Biochemist: What surface does this antibody Fv cover on its target, a thioredoxin family protein from Peptococcus simiae?

Target: METVAFSEDYLEGTVLLFFAGEDCGLCNGMRMKTERVLADRDLRLMEVDLAAVPQLRGTFGVFSFPTLLLLQDGRELVRTAGFFDFGPLEKTLDALGL

Starting Fv: VH: EVKLVESGGGLVKPGGSLKLSCAASGFTSDNSAYSWIRQTPEKRLEWVATIILIWNLTYYPDSVKGRFTISKDNARNTLYLQMSSLRSGDTALYYCTRRIYTGELKVVWGQGTTVTVSS VL: DVLMTQTPLSLPVSLGDQASISCRSSQSLLHSMGYNNLEWYLQKPGQSPKLLIYKASNRASGVPDRFSGSGSGTDFTLKISRVEAEDLGVYYCFQRKFPPLTFGSGTKLEIK

Predicted complex (target, then binder):
């Protein structure tokens, strides 16, 4: 999962954003599970560089870690936080043909 | 079709201020990124500022951060660059640009407006 | 900052020649999804720059197929298979992966 700081990269197409915080015990486990669950999908998965651009937390309304957020053309479609529920996410990806 | 027209350039003394405008026409969407890019007298191209409209996020290189502010007035469909504490190194032709994603990338540039910073 | 080095700075050609312009970045522009955040622009005399190539190899709409982009990571090439008079001007590469976004210094394509 590549860490990306320049948010213009999130504007084109469908992208899945992962948000982690400092001292987040659950974050490594959810990062690995996300990569495994979505391994067979042709999907752009990025970790947001909140150290470089802390404003993005407020921009996307991320109040807890970890958070996973699906965007399409800059518009939020679905999110999950904490212990991720991949059900709604995978249903949405299936509907998009991804 | 999308067109961009810059205005507001001119001659300014060092330390002065100037506000550039970029009038946009044609269809607009919330997921656009607008930028100011300048061309120096030596013909080097330098990125100056980006605004990402849907998130109202702005980015600047360190050379202009704190001195320049990019903004957009959606009602007037006009992009601005407010410049302050101008230096001779800010002398350039200032272009506004827009990136449009419609299955492929289109990048629109205006004709530019000249800023000259001279004592 | 990512340094973008273009060679040559000046490229004299005859019409109909093949031309090749190199761009090298000081850091890899390759995204984990397999594309490169590298663009090529042409600025004709008296005009604004215009996009030719994006993601290193994708031609923009309306760009003739005699233009091709190649390369990955840190080394990129723009080729023109048969130079026409309308191709004359200054070519710039541009990286968009790492702020500050940076251009190469330009390559002037001109008649011998």
């Amino acid at each position: 999962m590549e860490t990306v700081a320049f948010s213009e990269d999130y504007l084109e197409g469908t992208v899945l954003l992962f948000f982690a915080g400092e001292d987040c015990g659950l974050c490594n486990g959810m990062r690995m599970k996300t990569e495994r669950v979505l391994a067979d999908r042709d999907l752009r998965l990025m970790e947001v560089d909140l150290a470089a651009v802390p404003q993005l937390r407020g921009t996307f309304g991320v109040f807890s870690f970890p958070t996973l957020l699906l965007l399409q053309d800059g518009r939020e479609l679905v999110r999950t936080a904490g212990f991720f529920d991949f059900g709604p996410l995978e249903k949405t990806l299936d509907a998009l043909g991804l | 079709e999308v067109k961009l027209v810059e205005s507001g350039g001119g001659l300014v003394k060092p330390g002065g201020s100037l506000k550039l405008s970029c009038a946009a026409s044609g269809f607009t969407s919330d997921n656009s990124a607008y930028s100011w890019i300048r061309q120096t007298p030596e013909k080097r191209l330098e990125w100056v500022a980006t605004i990402i409209l849907i998130w109202n996020l702005t980015y600047y290189p360190d050379s202009v951060k704190g001195r320049f502010t990019i903004s957009k007035d959606n009602a007037r469909n006009t992009l601005y660059l407010q410049m302050s504490s101008l230096r001779s190194g800010d002398t350039a032709l200032y272009y506004c640009t827009r990136r449009i994603y419609t299955g492929e990338l289109k990048v629109v540039w205006g004709q530019g407006t000249t800023v000259t910073v001279s004592s | 900052d990512v340094l973008m080095t273009q060679t040559p700075l000046s490229l004299p050609v005859s019409l109909g020649d093949q031309a090749s312009i190199s761009c090298r970045s000081s850091q890899s522009l390759l995204h984990s999804m397999g594309y490169n955040n590298l663009e090529w622009y042409l600025q004709k005399p008296g005009q604004s720059p215009k996009l030719l190539i994006y993601k290193a190899s994708n031609r923009a709409s309306g760009v003739p197929d005699r233009f091709s982009g190649s390369g990955s990571g840190t080394d990129f090439t723009l080729k023109i298979s048969r130079v026409e008079a309308e191709d004359l001007g200054v070519y710039y590469c541009f990286q968009r992966k790492f702020p500050p976004l940076t251009f190469g210094s330009g390559t002037k394509l001109e008649i011998k």

Structural biologist: It covers an acidic stretch from E2 to E12, including hydrophobic F6 and L11, and a neighbouring patch around Q55 to F60. All structures and effects on binding here are computational predictions, not measurements. I label antibody residues heavy or light, numbered sequentially along each chain; unlabelled residues are the target's.

Biochemist: What does heavy Y101H/light P99L do?

Structural biologist: It ranks better and becomes the parent sequence. In CDR-H3, tyrosine simply rests against E12, whereas histidine also hydrogen-bonds to E8 and E12. Light 99, in CDR-L3, contacts F6 either way. The new bonds may help, but neither substitution is isolated.

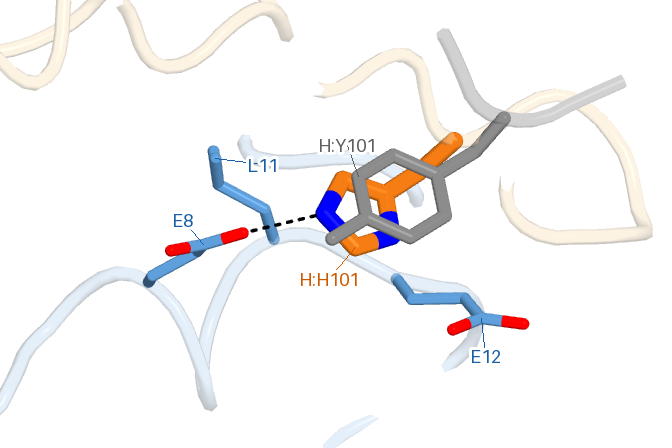
Heavy Y101H beside E8, L11 and E12, with the old side chain gray, the new orange and target residues blue. Only one of the repeated predictions is pictured each time, with dashes for its possible hydrogen bonds; the discussion ignores those that don't recur across predictions.

Biochemist: And light M33Y, in CDR-L1?

Structural biologist: It is predicted to be beneficial and is kept. Methionine lies against R44, while tyrosine reaches M46 too, suggesting that a broad ring covers this surface better.

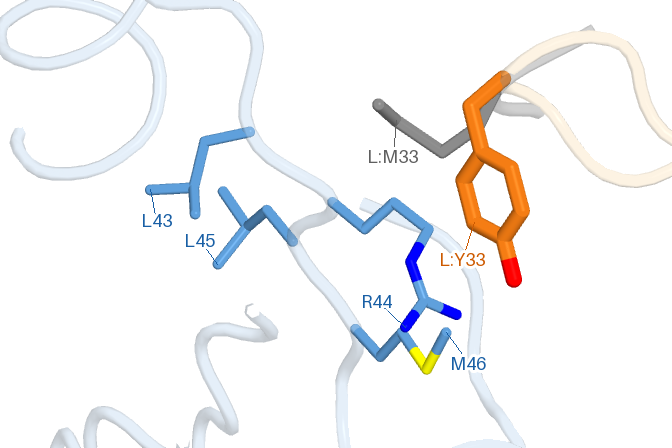
Light M33Y with target L43, R44, L45 and M46.

Biochemist: What about light Y35L, in the same loop?

Structural biologist: It is predicted to be neutral, so the parent sequence stands. Tyrosine only grazes R44, and leucine makes no lasting contact. Heavy H101 picks up a hydrogen bond to E8, without evident benefit.

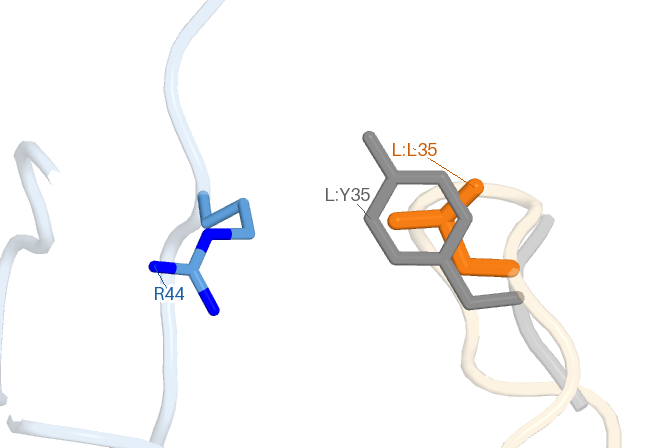
Light Y35L with target R44.

Biochemist: How does heavy Y59R fare, in CDR-H2?

Structural biologist: It ranks worse. Tyrosine sits against F6 and V53 and hydrogen-bonds to S7's side chain and backbone. Arginine loses those bonds and merely brushes F6 and V53, while neighbouring contacts with F6, L56 and L71 disappear. A flexible, charged chain seems a poor substitute for the ring and hydroxyl.

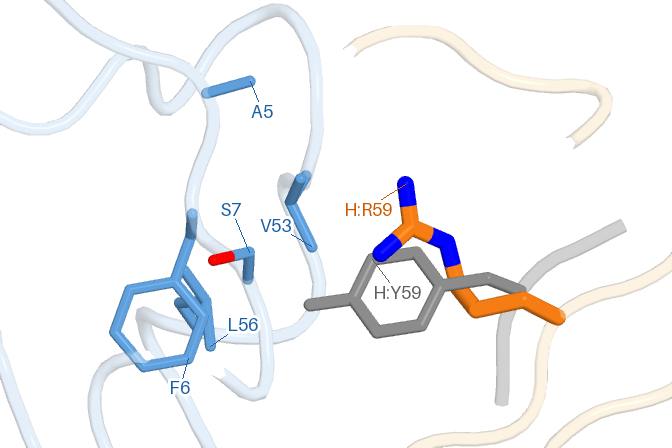
Heavy Y59R with target A5, F6, S7, V53 and L56.

Biochemist: And nearby heavy W55Y?

Structural biologist: Predicted affinity is far lower. Tryptophan spans S7, Y10, L11, T59, F60, L71 and G74. Tyrosine keeps a hydrogen bond to G74's backbone and gains F6, but gives up S7, Y10 and L71, and surrounding contacts rearrange. The smaller ring probably underfills this largely hydrophobic site.

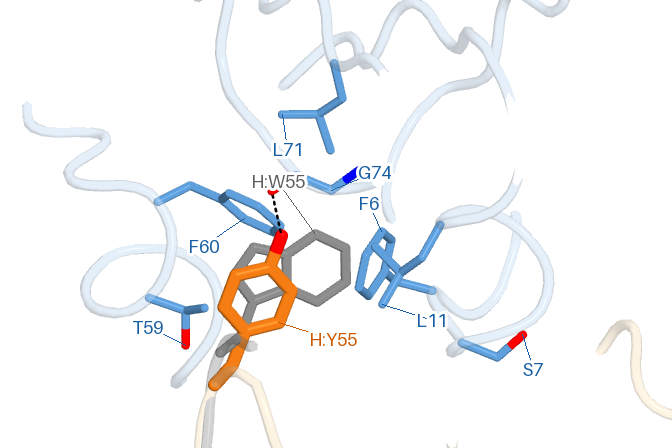
Heavy W55Y with target F6, S7, L11, T59, F60, L71 and G74.

Biochemist: What happens with heavy I100R, in CDR-H3?

Structural biologist: It ranks better and joins the parent sequence. Neither side chain holds a target contact, so direct interactions don't explain this. Elsewhere, heavy Y59 gains a hydrogen bond to A5's backbone, and heavy H101 engages E8. An indirect effect on the loop, or attraction to the acidic surface, is possible.

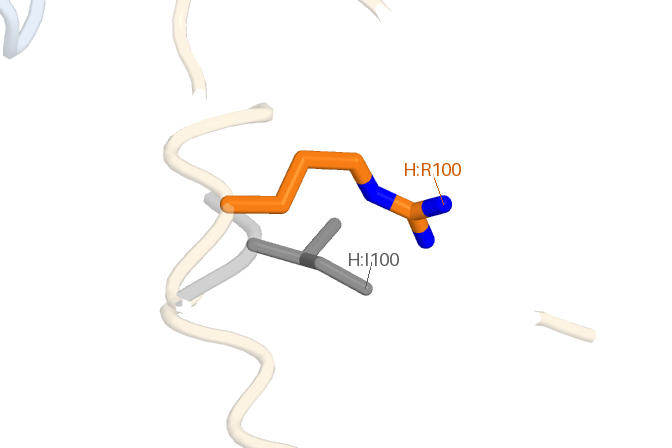
Heavy I100R, with no target residue close enough to draw.

Biochemist: What about heavy H101R/light Y33L?

Structural biologist: That design ranks far worse. Arginine forms a salt bridge with E12 but gives up histidine's contacts with E8 and L11. Leucine keeps R44 and loses M46. Either loss could matter, and the new salt bridge apparently doesn't compensate.

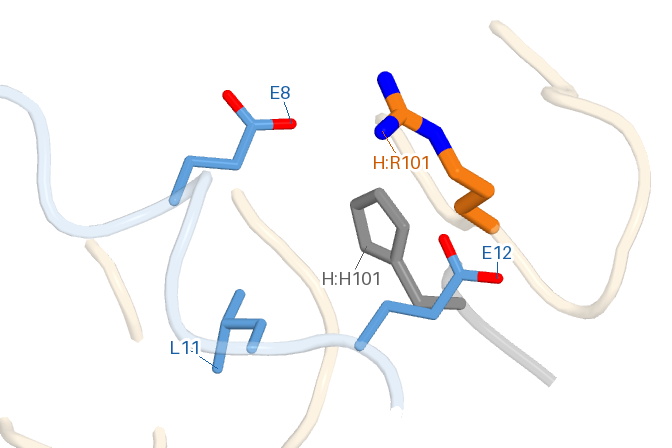
Heavy H101R with target E8, L11 and E12.

Biochemist: And heavy A33V/Y59Q?

Structural biologist: The pair is predicted to be deleterious. In CDR-H1, valine touches E8 as alanine does. Glutamine loses tyrosine's hydrogen bonds to A5 and S7 and only skims F6, V53 and Q55. That makes it the likelier cause, though valine may contribute.

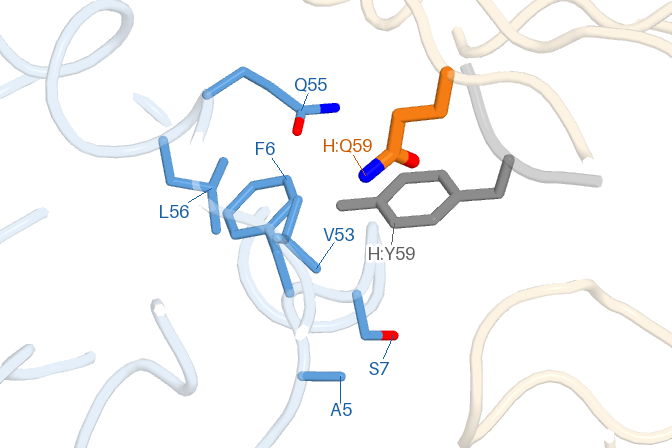
Heavy Y59Q with target A5, F6, S7, V53, Q55 and L56.

Biochemist: How about heavy Y59V/light K97R?

Structural biologist: Predicted affinity is much lower. Valine still meets F6, but its side chain cannot hydrogen-bond. In CDR-L3, lysine's salt bridge to E2 gives way to a glancing arginine contact with A5. Heavy-chain packing against E8, T59 and L71 also goes, and the substitutions' shares can't be separated.

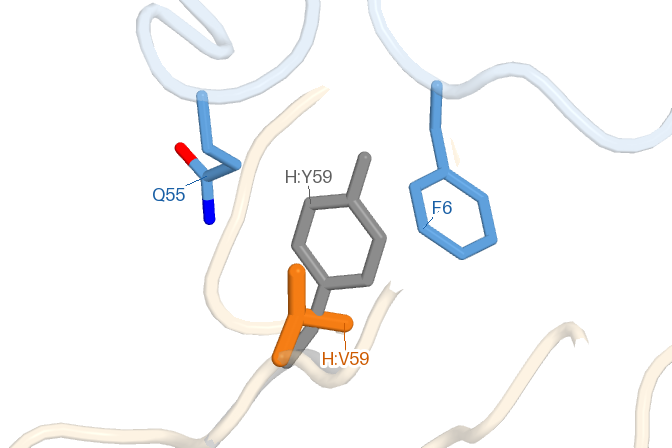
Heavy Y59V with target F6 and Q55, the old binder overlaid on the new pose.

Biochemist: What does light K55N do, in CDR-L2?

Structural biologist: It ranks worse. Lysine forms a salt bridge with E12, while the shorter, uncharged asparagine finds no stable partner. Heavy H101 also loses E8, and heavy Y59 its bond to A5. The charge pair seems worth keeping.

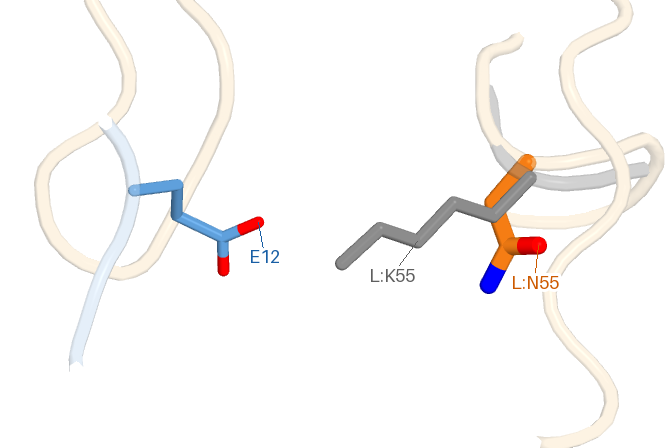
Light K55N with target E12.

Biochemist: And light H31D/L99P?

Structural biologist: Together they are predicted to be strongly deleterious. Histidine hydrogen-bonds to E2, whereas aspartate puts a negative charge beside that glutamate. The restored proline contacts F6, as leucine does. Repulsion is a plausible cause, though the reversion may also cost something.

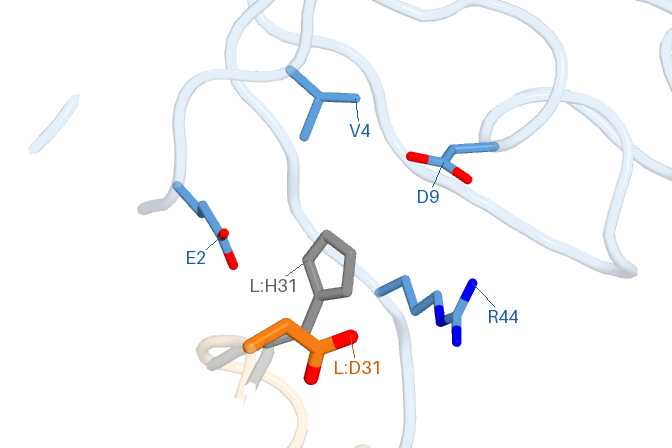
Light H31D with target E2, V4, D9 and R44.

Biochemist: What about heavy L57R, in CDR-H2?

Structural biologist: It ranks far worse. Leucine nestles against the helical residues Q55, L56 and T59. With arginine, the pose is too uncertain for its contacts to be interpreted.

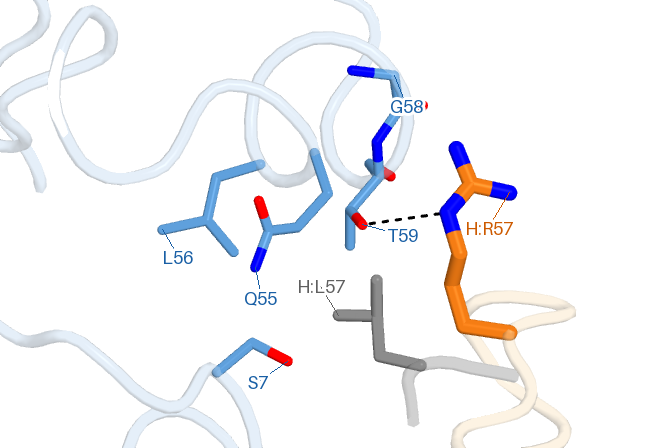
Heavy L57R with target S7, Q55, L56, G58 and T59.

Biochemist: And heavy L57K?

Structural biologist: Predicted affinity is again far lower. Of leucine's partners, lysine retains only a faint touch on T59. The pose shifts, and heavy-chain packing against S7 and E8 is lost, despite new hydrogen bonds to the target backbone elsewhere. This patch appears to disfavor long, charged side chains.

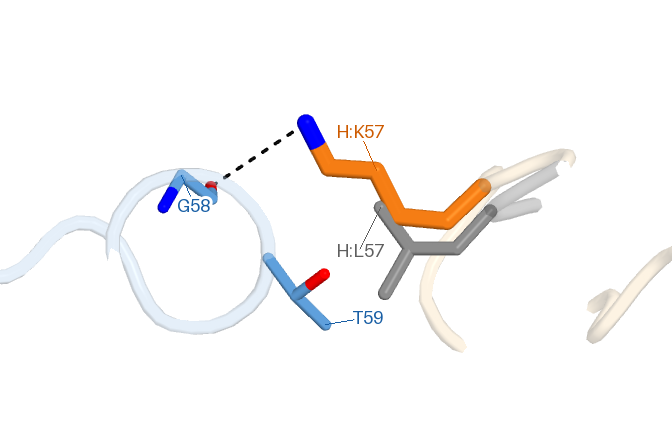
Heavy L57K with target G58 and T59, the old binder overlaid on the new pose.

Biochemist: How does heavy H101M fare?

Structural biologist: It is predicted to be deleterious. Methionine stays against E12 but loses L11 and the hydrogen bond to E8. Histidine's compact, polar ring probably suits this spot because it can both pack and donate a hydrogen bond.

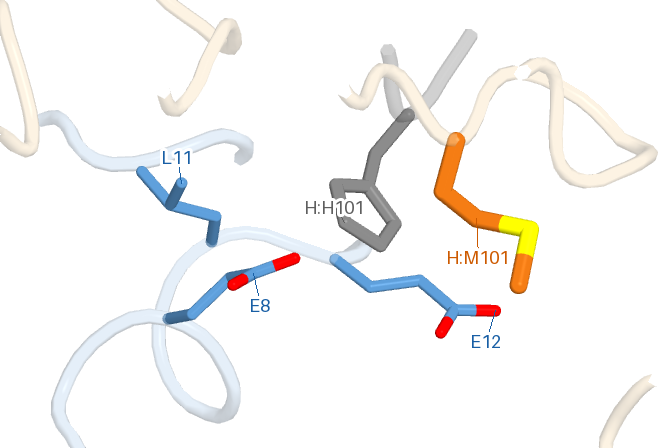
Heavy H101M with target E8, L11 and E12.

Biochemist: What about heavy S32K/L57T?

Structural biologist: That design ranks much worse. Heavy 32, in CDR-H1, hardly reaches L11 as either residue. Threonine trades leucine's packing for marginal contacts with S7, L56 and T59, and heavy H101 stops packing against E8. Lost hydrophobic bulk may matter, but so may the lysine.

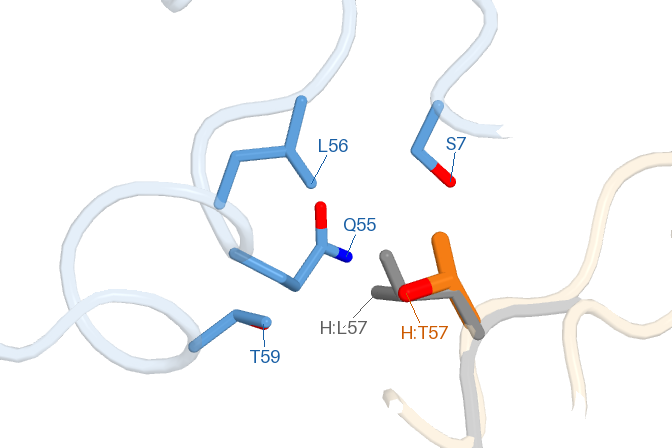
Heavy L57T with target S7, Q55, L56 and T59.

Biochemist: And heavy N31W, in CDR-H1?

Structural biologist: Predicted affinity is lower. Asparagine only brushes L11, while tryptophan lies against D73 and R75. The added contact doesn't explain the decline.

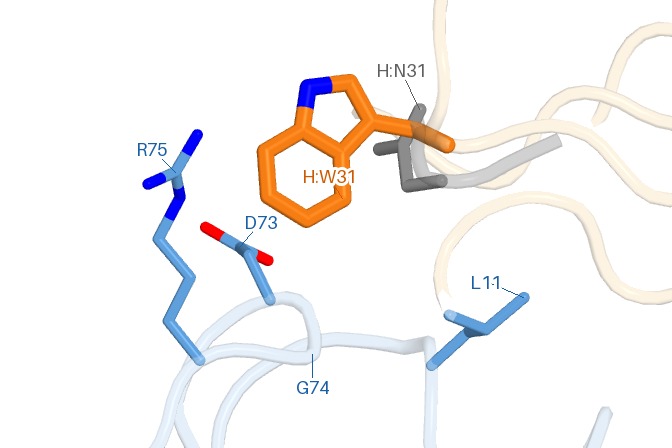
Heavy N31W with target L11, D73, G74 and R75.

Biochemist: What does heavy S32R do?

Structural biologist: It ranks worse. Both side chains just graze L11. Elsewhere, heavy Y59 loses its bond to A5, while heavy W55 gains one to G74 and light L99 meets A5. These mixed changes offer no clear cause.

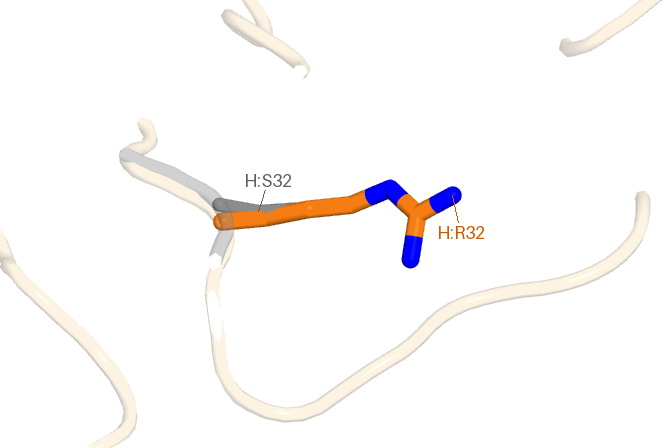
Heavy S32R, with no target residue close enough to draw.

Biochemist: And light Y35H/N37G, in CDR-L1?

Structural biologist: The pair is predicted to be beneficial and is kept. In this parent sequence, tyrosine hydrogen-bonds to R44, which histidine scarcely reaches. Glycine drops asparagine's slight contact with D9. Heavy I52 gains S7, but heavy L57 loses T59, heavy Y59 loses V53, and light K97 loses its salt bridge to E2. The contacts don't account for the improvement.

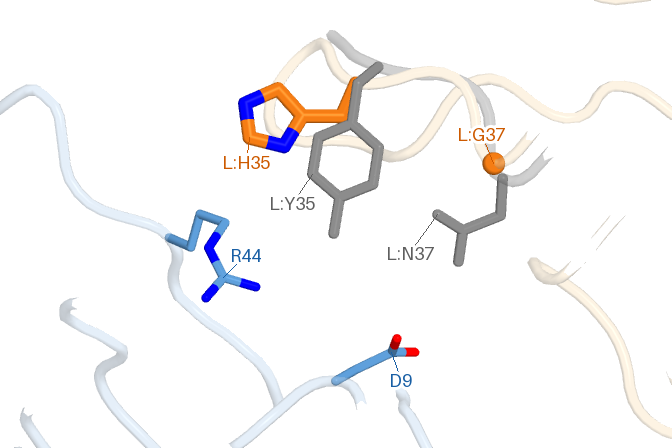
Light Y35H/N37G with target D9 and R44.

Biochemist: Which design ranks best overall?

Structural biologist: That one, carrying heavy I100R/Y101H and light M33Y/Y35H/N37G/P99L. It ranks far better than the start, with a confidently predicted interface.

Final Fv: VH: EVKLVESGGGLVKPGGSLKLSCAASGFTSDNSAYSWIRQTPEKRLEWVATIILIWNLTYYPDSVKGRFTISKDNARNTLYLQMSSLRSGDTALYYCTRRRHTGELKVVWGQGTTVTVSS VL: DVLMTQTPLSLPVSLGDQASISCRSSQSLLHSYGHNGLEWYLQKPGQSPKLLIYKASNRASGVPDRFSGSGSGTDFTLKISRVEAEDLGVYYCFQRKFLPLTFGSGTKLEIK

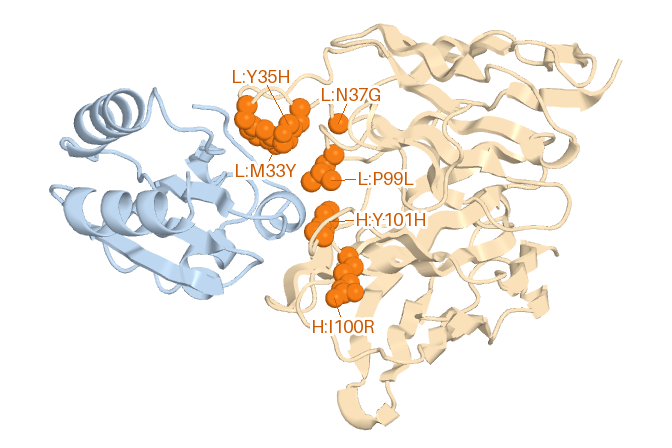
The final complex, with the target pale blue, the binder pale orange and side chains differing from the start as orange spheres.

Biochemist: So what does this target want from a binder?

Structural biologist: The predictions favor an aromatic and hydrophobic core in CDR-H2: the large ring of heavy W55 among Y10, L11, F60 and L71, aliphatic heavy L57 against Q55 and L56, and heavy Y59 covering F6 while hydrogen-bonding to A5 and S7.

Around that core, they favor positive charges and hydrogen-bond donors facing the glutamates: heavy R99, heavy H101 and light R96 at E8, light K55 at E12, and light H31 and light S32 at E2. Aromatic light Y33 suits R44 and M46.

They argue against shrinking heavy W55, putting charge at heavy 57 or 59, replacing heavy H101, adding bulk at heavy 31 or 32, and probably placing an acid beside E2. Even on this acidic surface, the predicted value of a positive charge depends on where it sits.